User: A tryptophan on one of the target's loops stands out at this site. What is the target, and how does the starting binder meet it?

Advisor: It is a phosphatase from Hyphomicrobiales, possibly just one domain, facing a helical minibinder of 82 residues.

Target: MRLWLFSDLHLDLSRTPWTPEAIPEADVAVVAGDIGQGLADTVSWLAATVRPAMPVVLVAGNHEFYGGAVDEERALGREAAKRQDIVLLDDESAVVAGCTFSGCTLWTDYSLDGGEARPARMSAALHGLNDHRRIASTQHPAWRRFWPEDALRLHDASRLFLEDALLRVDPPGGRSRPHVVVTHHAPSPLSIAAAYAGSALNAAFASELGAFVQAARPDLWVHGHTHAAFDYRLGDTRVVCNPRGYEGERTGFAPGLVVNVG

Starting binder: MTKEEKAKKLIKEYKKISEDQFEEFKKKYDKKEEKLIDYIEDLQDNIEDEEILKELGDVLFKVMQDYYEDYDKKHPNDKYNH

Co-folded model of the target and the binder:
């Protein structure tokens, strides 16, 4: 099966319009989030631009929530995805073109540098990231800021989902189809570019899930967010990130990247 | 003053201003030891009245929106802030 992989188009931040010059021959487009602001708008762009050529599997990135509240954006995105035939995965699994996909934004547990450092890493995220200024945790009864503690809560829910999906529902050794995991946030410190080595913000971008990945053994893990391209193995699992990034940024983006599973 | 009285005062003052008066409104509450955002969030944490909470949320959203616009002007090429 041929998967067209991309993420982090950031269309709302581009001074010039961007569309793919050519849509590659593939069976499914796998989109690891941060297409633009507003999850329903991301869904609509994909439905107009990509869905005519192939099925689309999508997870939300952090930028899909900018200017909105997490629960409301998730609900609006889910409704738009149903109407426009986009497979939006929000702690959910689906079979598409003979492959199982399990998807979530993932967020982070801030434990990349160990449990003792977690409070300091959450504080660094609160002060250093736009996520905690531009996202609401809720708008009912009133608009409230999205805190690192909210991201951690979302991460914990996604971890329970992934464990259930890959270790109980579709355990290794008995799978009838390839199983692909799609997240926005990264599953390993191996997805941190050398230029960011030692940064206190790395724990907000990646979590240490290596033990889970090696136990769960998905065929492929696709992520975004890091604005640097990666293609490596974590045990028997291939991990791929193909992000466009911000306009003018050199991320290693390959617009027509197709990966084979199965 | 109680937290509810402080909130009602802030809300009343917010409702009287025009868009061009917003910078002066922020300065009234941005003291050396206290920022407007922290002030509003403390009020939200200590009030149960849903109508007051809703109005505080509207003010907080506006203040955070303004902070976002100012932050982008100062950090137009922040590579790490994905």

That tryptophan is the target's W143, contacted by the binder's third and fourth helices. The fourth also lies against the target's R133 and R134, while the binder's tail ends with H82 among the target's H63, H225 and H227. All structures and outcomes here are model predictions, and experiments might show something different.

User: In the first round, does Y80->H in the binder's tail leave predicted affinity intact?

Advisor: Yes, it is about the same. Y80 has no steady contact, whereas histidine packs against the target's Y196 and L201 and hydrogen-bonds to S199. These contacts bring no clear gain, so the starting design remains the running best.

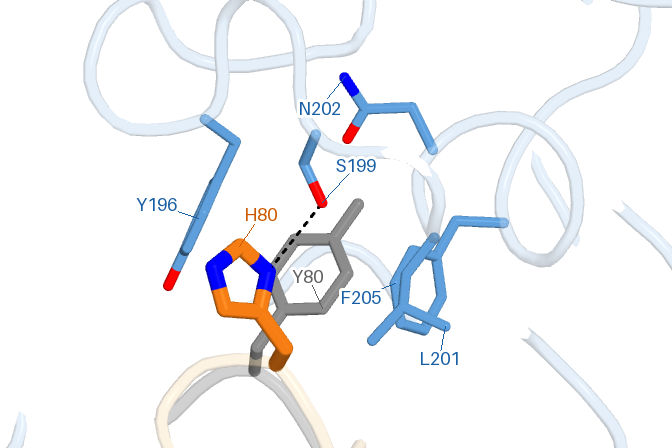
Y80->H near the target's Y196, S199 and L201, with the old side chain gray, the new one orange and target residues blue. Dashes in these pictures mark polar contacts in a single prediction; the discussion ignores those that don't recur across predictions.

User: Would a variant with E41->F in helix 3 and E50->Q in helix 4 be preferred over the running best?

Advisor: No, the running best is predicted to bind better. E41 rests against the target's W147 and E50 against P141, but the variant has no reliable placement. Both changes remove negative charge near an arginine-rich surface, which might matter. Neither is kept.

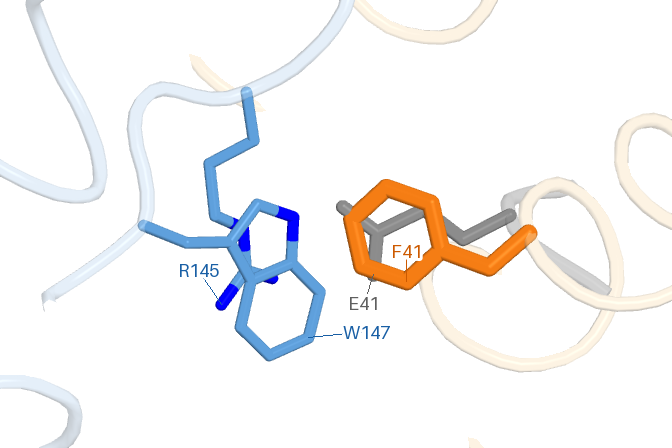
E41->F near the target's R145 and W147, with the variant laid onto the earlier pose.

User: With L60->A and Y67->F in helix 4, is the binder expected to hold on as well?

Advisor: Yes, about as well, so the running best stays. Alanine still touches the target's W143, and phenylalanine still lies against R133, suggesting that tyrosine's hydroxyl is dispensable. The binder's I37 and E41 gain contacts with the W143 loop, while Q44 and E50 lose some packing.

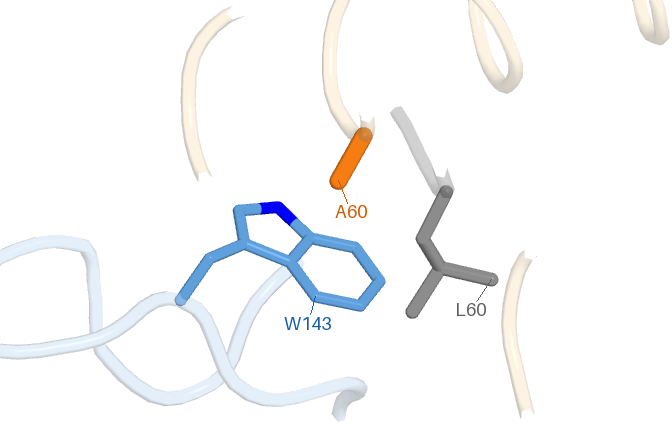
L60->A beside the target's W143.

User: Do E50->Q and Y80->L leave predicted affinity intact?

Advisor: Yes, it is essentially level, and neither is adopted. Glutamine meets the target's P141 as glutamate does, and leucine, like Y80, finds no lasting partner. Since E50->Q is tolerated here, E41->F becomes the likelier cause of the earlier loss.

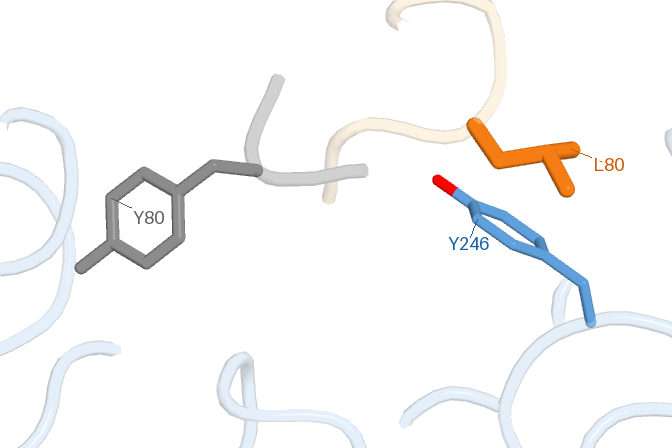
Y80->L near the target's Y246, with the old binder laid onto the new pose.

User: Would F61->K in helix 4 with N81->L in the tail be preferred?

Advisor: Yes, this variant is predicted to bind better and becomes the running best. Lysine packs on the target's W143 as phenylalanine does, and its long, positively charged side chain may suit the electron-rich ring. N81 packs against L129 and N130 and hydrogen-bonds with N130 and Y246, whereas leucine only grazes Y246. Those lost contacts do not explain a gain, and neither change can take sole credit.

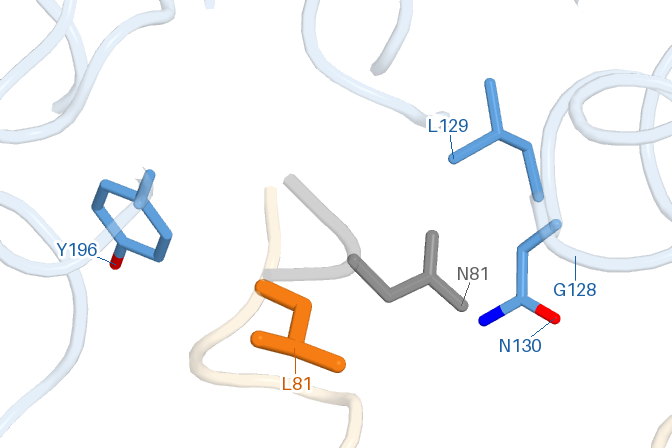
N81->L near the target's G128, L129, N130 and Y196.

User: With K61->F and D70->N, both in helix 4, does the modelled binder hold on as well?

Advisor: No, it is predicted to hold on less well, and both are dropped. Either residue at 61 contacts the target's W143, while position 70 has no steady contact in either form. This hints that lysine suits W143 better, although D70->N could contribute.

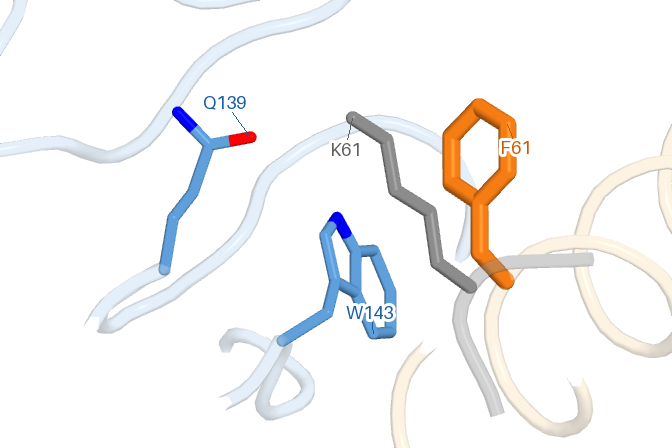
K61->F beside the target's Q139 and W143.

User: Does Y80->D alone leave predicted affinity intact?

Advisor: Yes, with no clear gain, so tyrosine stays. In the running best, Y80 lies against the target's Y246. Aspartate instead touches H63, hydrogen-bonds to N130 and bonds through its backbone to Y246, while the binder's L81 gains contact with L129. The tail seems to trade one arrangement for a comparable one.

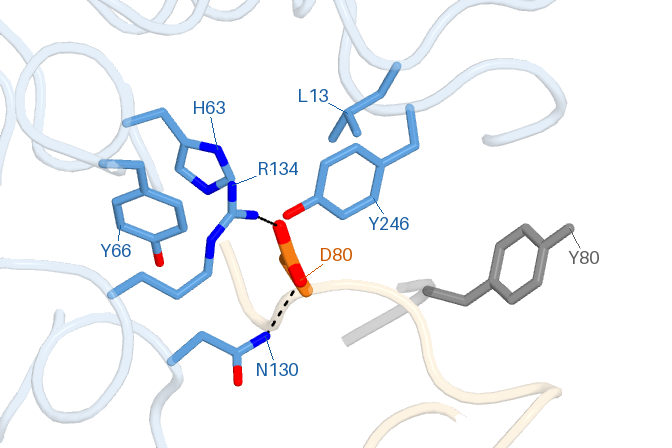
Y80->D near the target's H63, N130 and Y246, with the old binder laid onto the new pose.

User: Would E34->I in helix 3 with L60->I be preferred?

Advisor: No, the running best is predicted to bind far better and stays. E34 has no steady contact and L60 packs against the target's W143, but the variant cannot be placed with confidence. Isoleucine branches close to the backbone and suits helices less well than leucine, so it may disturb that packing. Losing E34's charge could also matter.

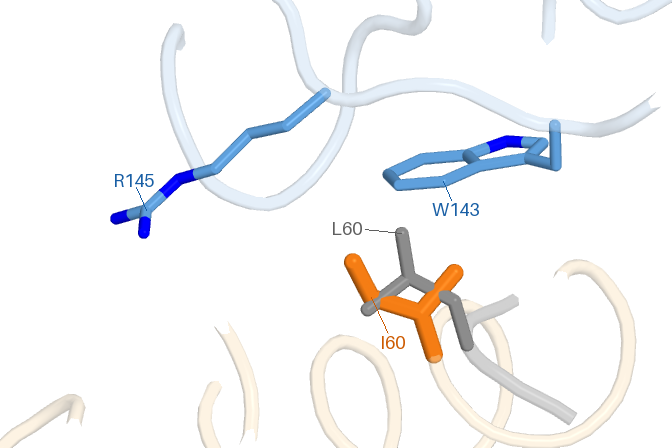
L60->I near the target's W143 and R145.

User: With K61->F and the tail change K79->E, is the binder expected to hold on as well?

Advisor: No, its predicted hold is weaker, and neither is kept. Position 61 still meets the target's W143, and position 79 merely goes from brushing Y246 to brushing Y196. A second loss involving K61->F strengthens the case for lysine, though again it is not isolated.

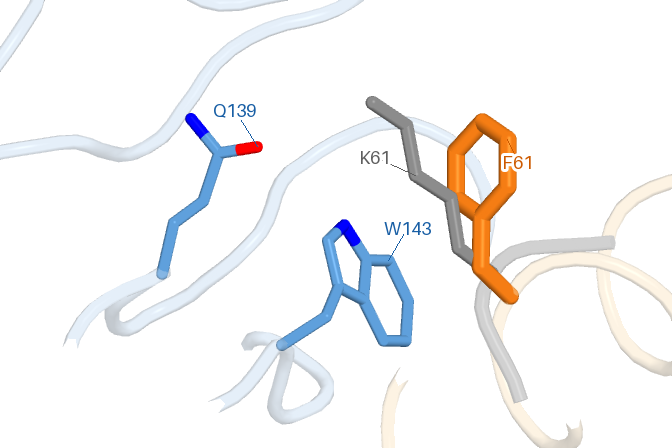
K61->F next to the target's Q139 and W143.

User: Do L60->I and Y80->F leave predicted affinity intact?

Advisor: No, it drops, so the running best stands. Isoleucine still contacts the target's W143, but phenylalanine gives up tyrosine's packing on Y246 and only skims Y196 and L201. Position 80 has tolerated quite different residues, so suspicion leans toward L60->I.

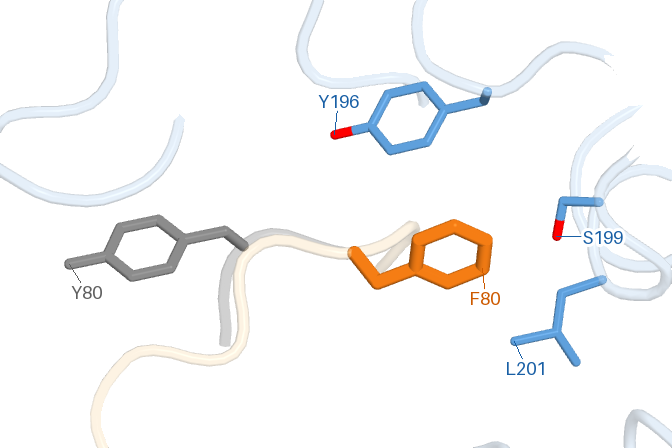
Y80->F near the target's Y196, S199 and L201, with the old binder laid onto the new pose.

User: Would Y68->Q in helix 4 be preferred?

Advisor: Yes, it is predicted to bind better and becomes the running best. Tyrosine packs against the target's N130 and R134 and hydrogen-bonds to R134. Glutamine hydrogen-bonds to N130 and R133 while packing against both arginines. This change comes alone, so the gain belongs to it, probably because a flexible amide that donates and accepts hydrogen bonds fits this polar patch better than a rigid ring.

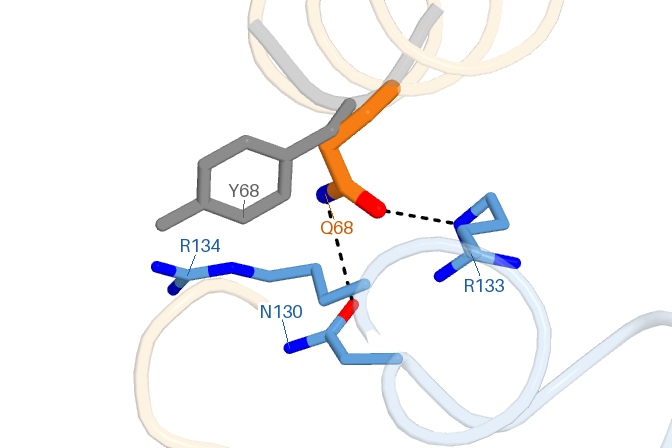
Y68->Q among the target's N130, R133 and R134.

User: With H75->F in the loop after helix 4, is the binder expected to hold on as well?

Advisor: Yes, about as well, and it is not adopted. Neither residue makes steady contact with the target. The binder's H82 loses a backbone hydrogen bond to the target's Y246, at no evident cost.

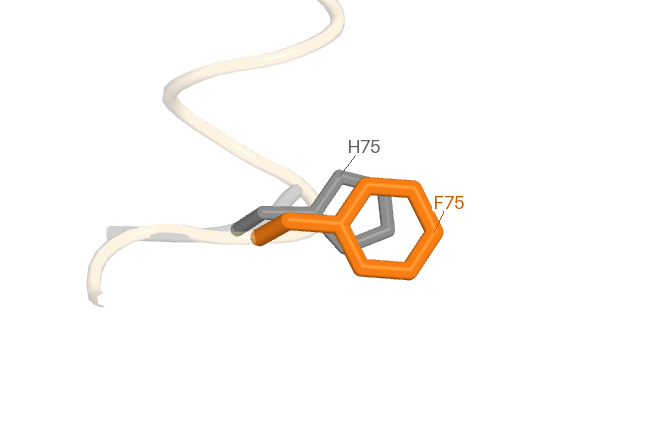
H75->F, with no target residue close enough to be drawn.

User: Do L60->Y and Y80->M leave predicted affinity intact?

Advisor: No, it falls sharply, and both are discarded. L60 packs on the target's W143, and Y80 packs on Y246 and bonds to it through its backbone, but the variant has no dependable pose. Tyrosine may be too bulky beside W143, although the methionine cannot be cleared.

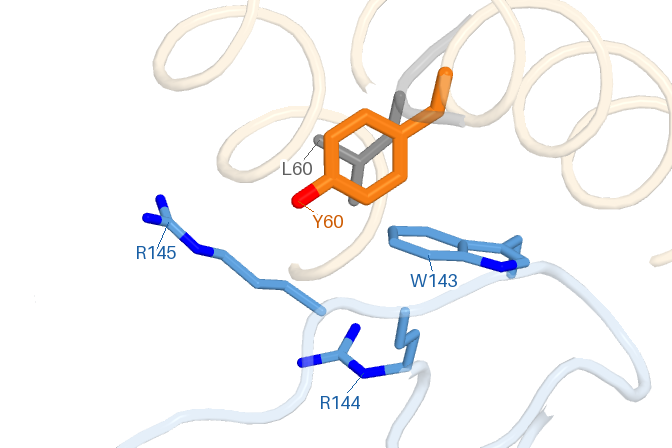
L60->Y near the target's W143, R144 and R145.

User: Would E34->Q with G57->K in helix 4 be preferred?

Advisor: No, the running best is predicted to bind far better and stays. E34 has no steady partner, G57 lightly touches the target's A142 and W143, and the variant's placement is uncertain. Glycine may leave room for that loop which lysine would fill. However, this is also the second large loss in which E34 gives up its charge.

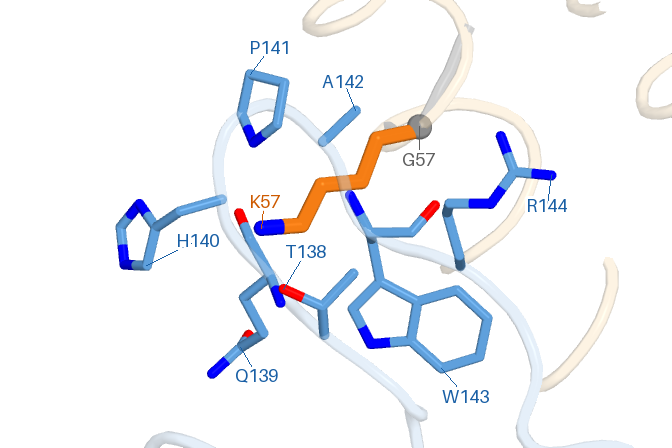
G57->K near the target's P141, A142 and W143, with the variant laid onto the earlier pose.

User: With Y14->F in helix 1 and Y80->D, is the binder expected to hold on as well?

Advisor: Yes, about equally, so neither is carried forward. Position 14 has no steady target contact either way. Aspartate swaps tyrosine's packing and backbone bond with the target's Y246 for glancing contacts with N130, F205 and Y246. Meanwhile the binder's H82 gains a hydrogen bond to the backbone of H225, perhaps compensating.

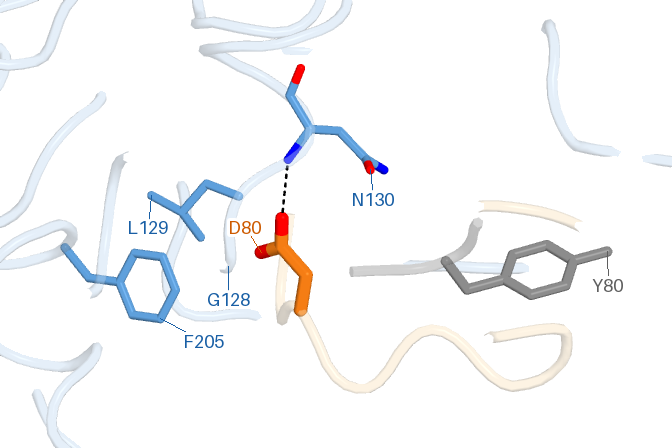
Y80->D near the target's L129, N130 and F205, with the old binder laid onto the new pose.

User: Do D45->T in helix 3 and L60->F leave predicted affinity intact?

Advisor: No, it drops, and both are set aside. D45 forms a salt bridge with the target's R144, which neutral threonine cannot replace. Phenylalanine keeps leucine's contact with W143 and also reaches R145. The lost bridge, crowding at position 60, or both could be responsible.

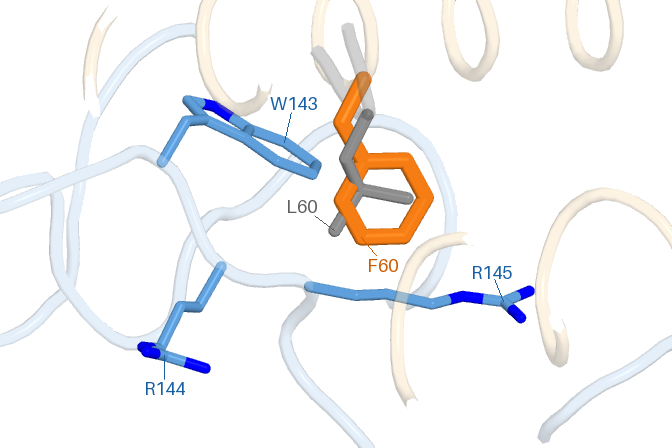
L60->F near the target's W143, R144 and R145.

User: Would K8->E in helix 1 with Y80->D be preferred?

Advisor: Yes, the pair is predicted to bind better and becomes the running best. Position 8 has no steady contact before or after, and aspartate gives up the target's Y246 to brush Y196. Elsewhere, the binder's I37 gains packing on W147, and E41 gains packing and a salt bridge with R144. Added negative charge may suit these arginine-rich surroundings. Y80->D has brought no gain before, which points toward K8->E or the combination, but K8->E is never tried alone.

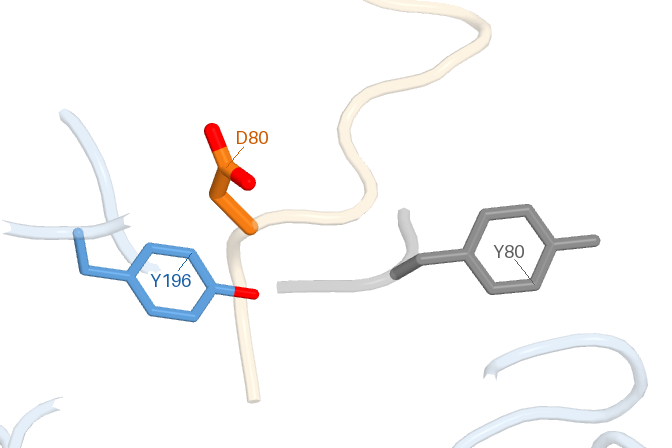
Y80->D near the target's Y196, with the old binder laid onto the new pose.

User: Which design is best overall?

Advisor: The one carrying K8->E, F61->K, Y68->Q, Y80->D and N81->L. It is predicted to bind far better than the start, with a confidently modelled interface.

Final binder: MTKEEKAEKLIKEYKKISEDQFEEFKKKYDKKEEKLIDYIEDLQDNIEDEEILKELGDVLKKVMQDYQEDYDKKHPNDKDLH

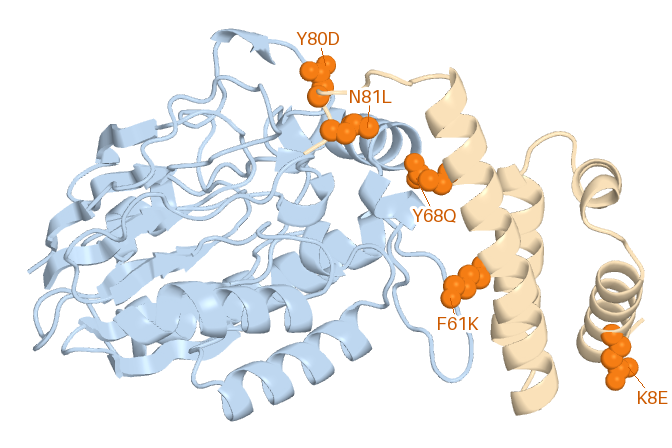
The final complex, with the target pale blue, the binder pale orange and side chains that differ from the start as orange spheres.

User: So what does this target want from a binder?

Advisor: The predictions favor surrounding the target's W143 with the binder's L60, K61 and M64. Lysine appears preferable to phenylalanine at 61, and position 60 tolerates leucine or alanine. On helix 3, they favor acidic E41 and D45 paired with the target's R144, supported by hydrogen bonds from Q44 and by I37 packing on W147.

The clearest single preference is glutamine over tyrosine at binder position 68, facing the target's N130, R133 and R134, while the binder's aromatic Y67 and Y71 lie against R133. In the tail, L81 packs on the target's L129 and L201, and H82 sits among H63, F205, H225 and H227, though no round tests replacing H82. Position 80 accepts varied side chains.

The predictions argue against isoleucine or aromatic residues at 60, lysine in place of G57, and removing the acids at 41, 45 or 34, the last of which hydrogen-bonds to the target's H127 in the final model. Each of these cautions comes from paired changes, so each remains an inference.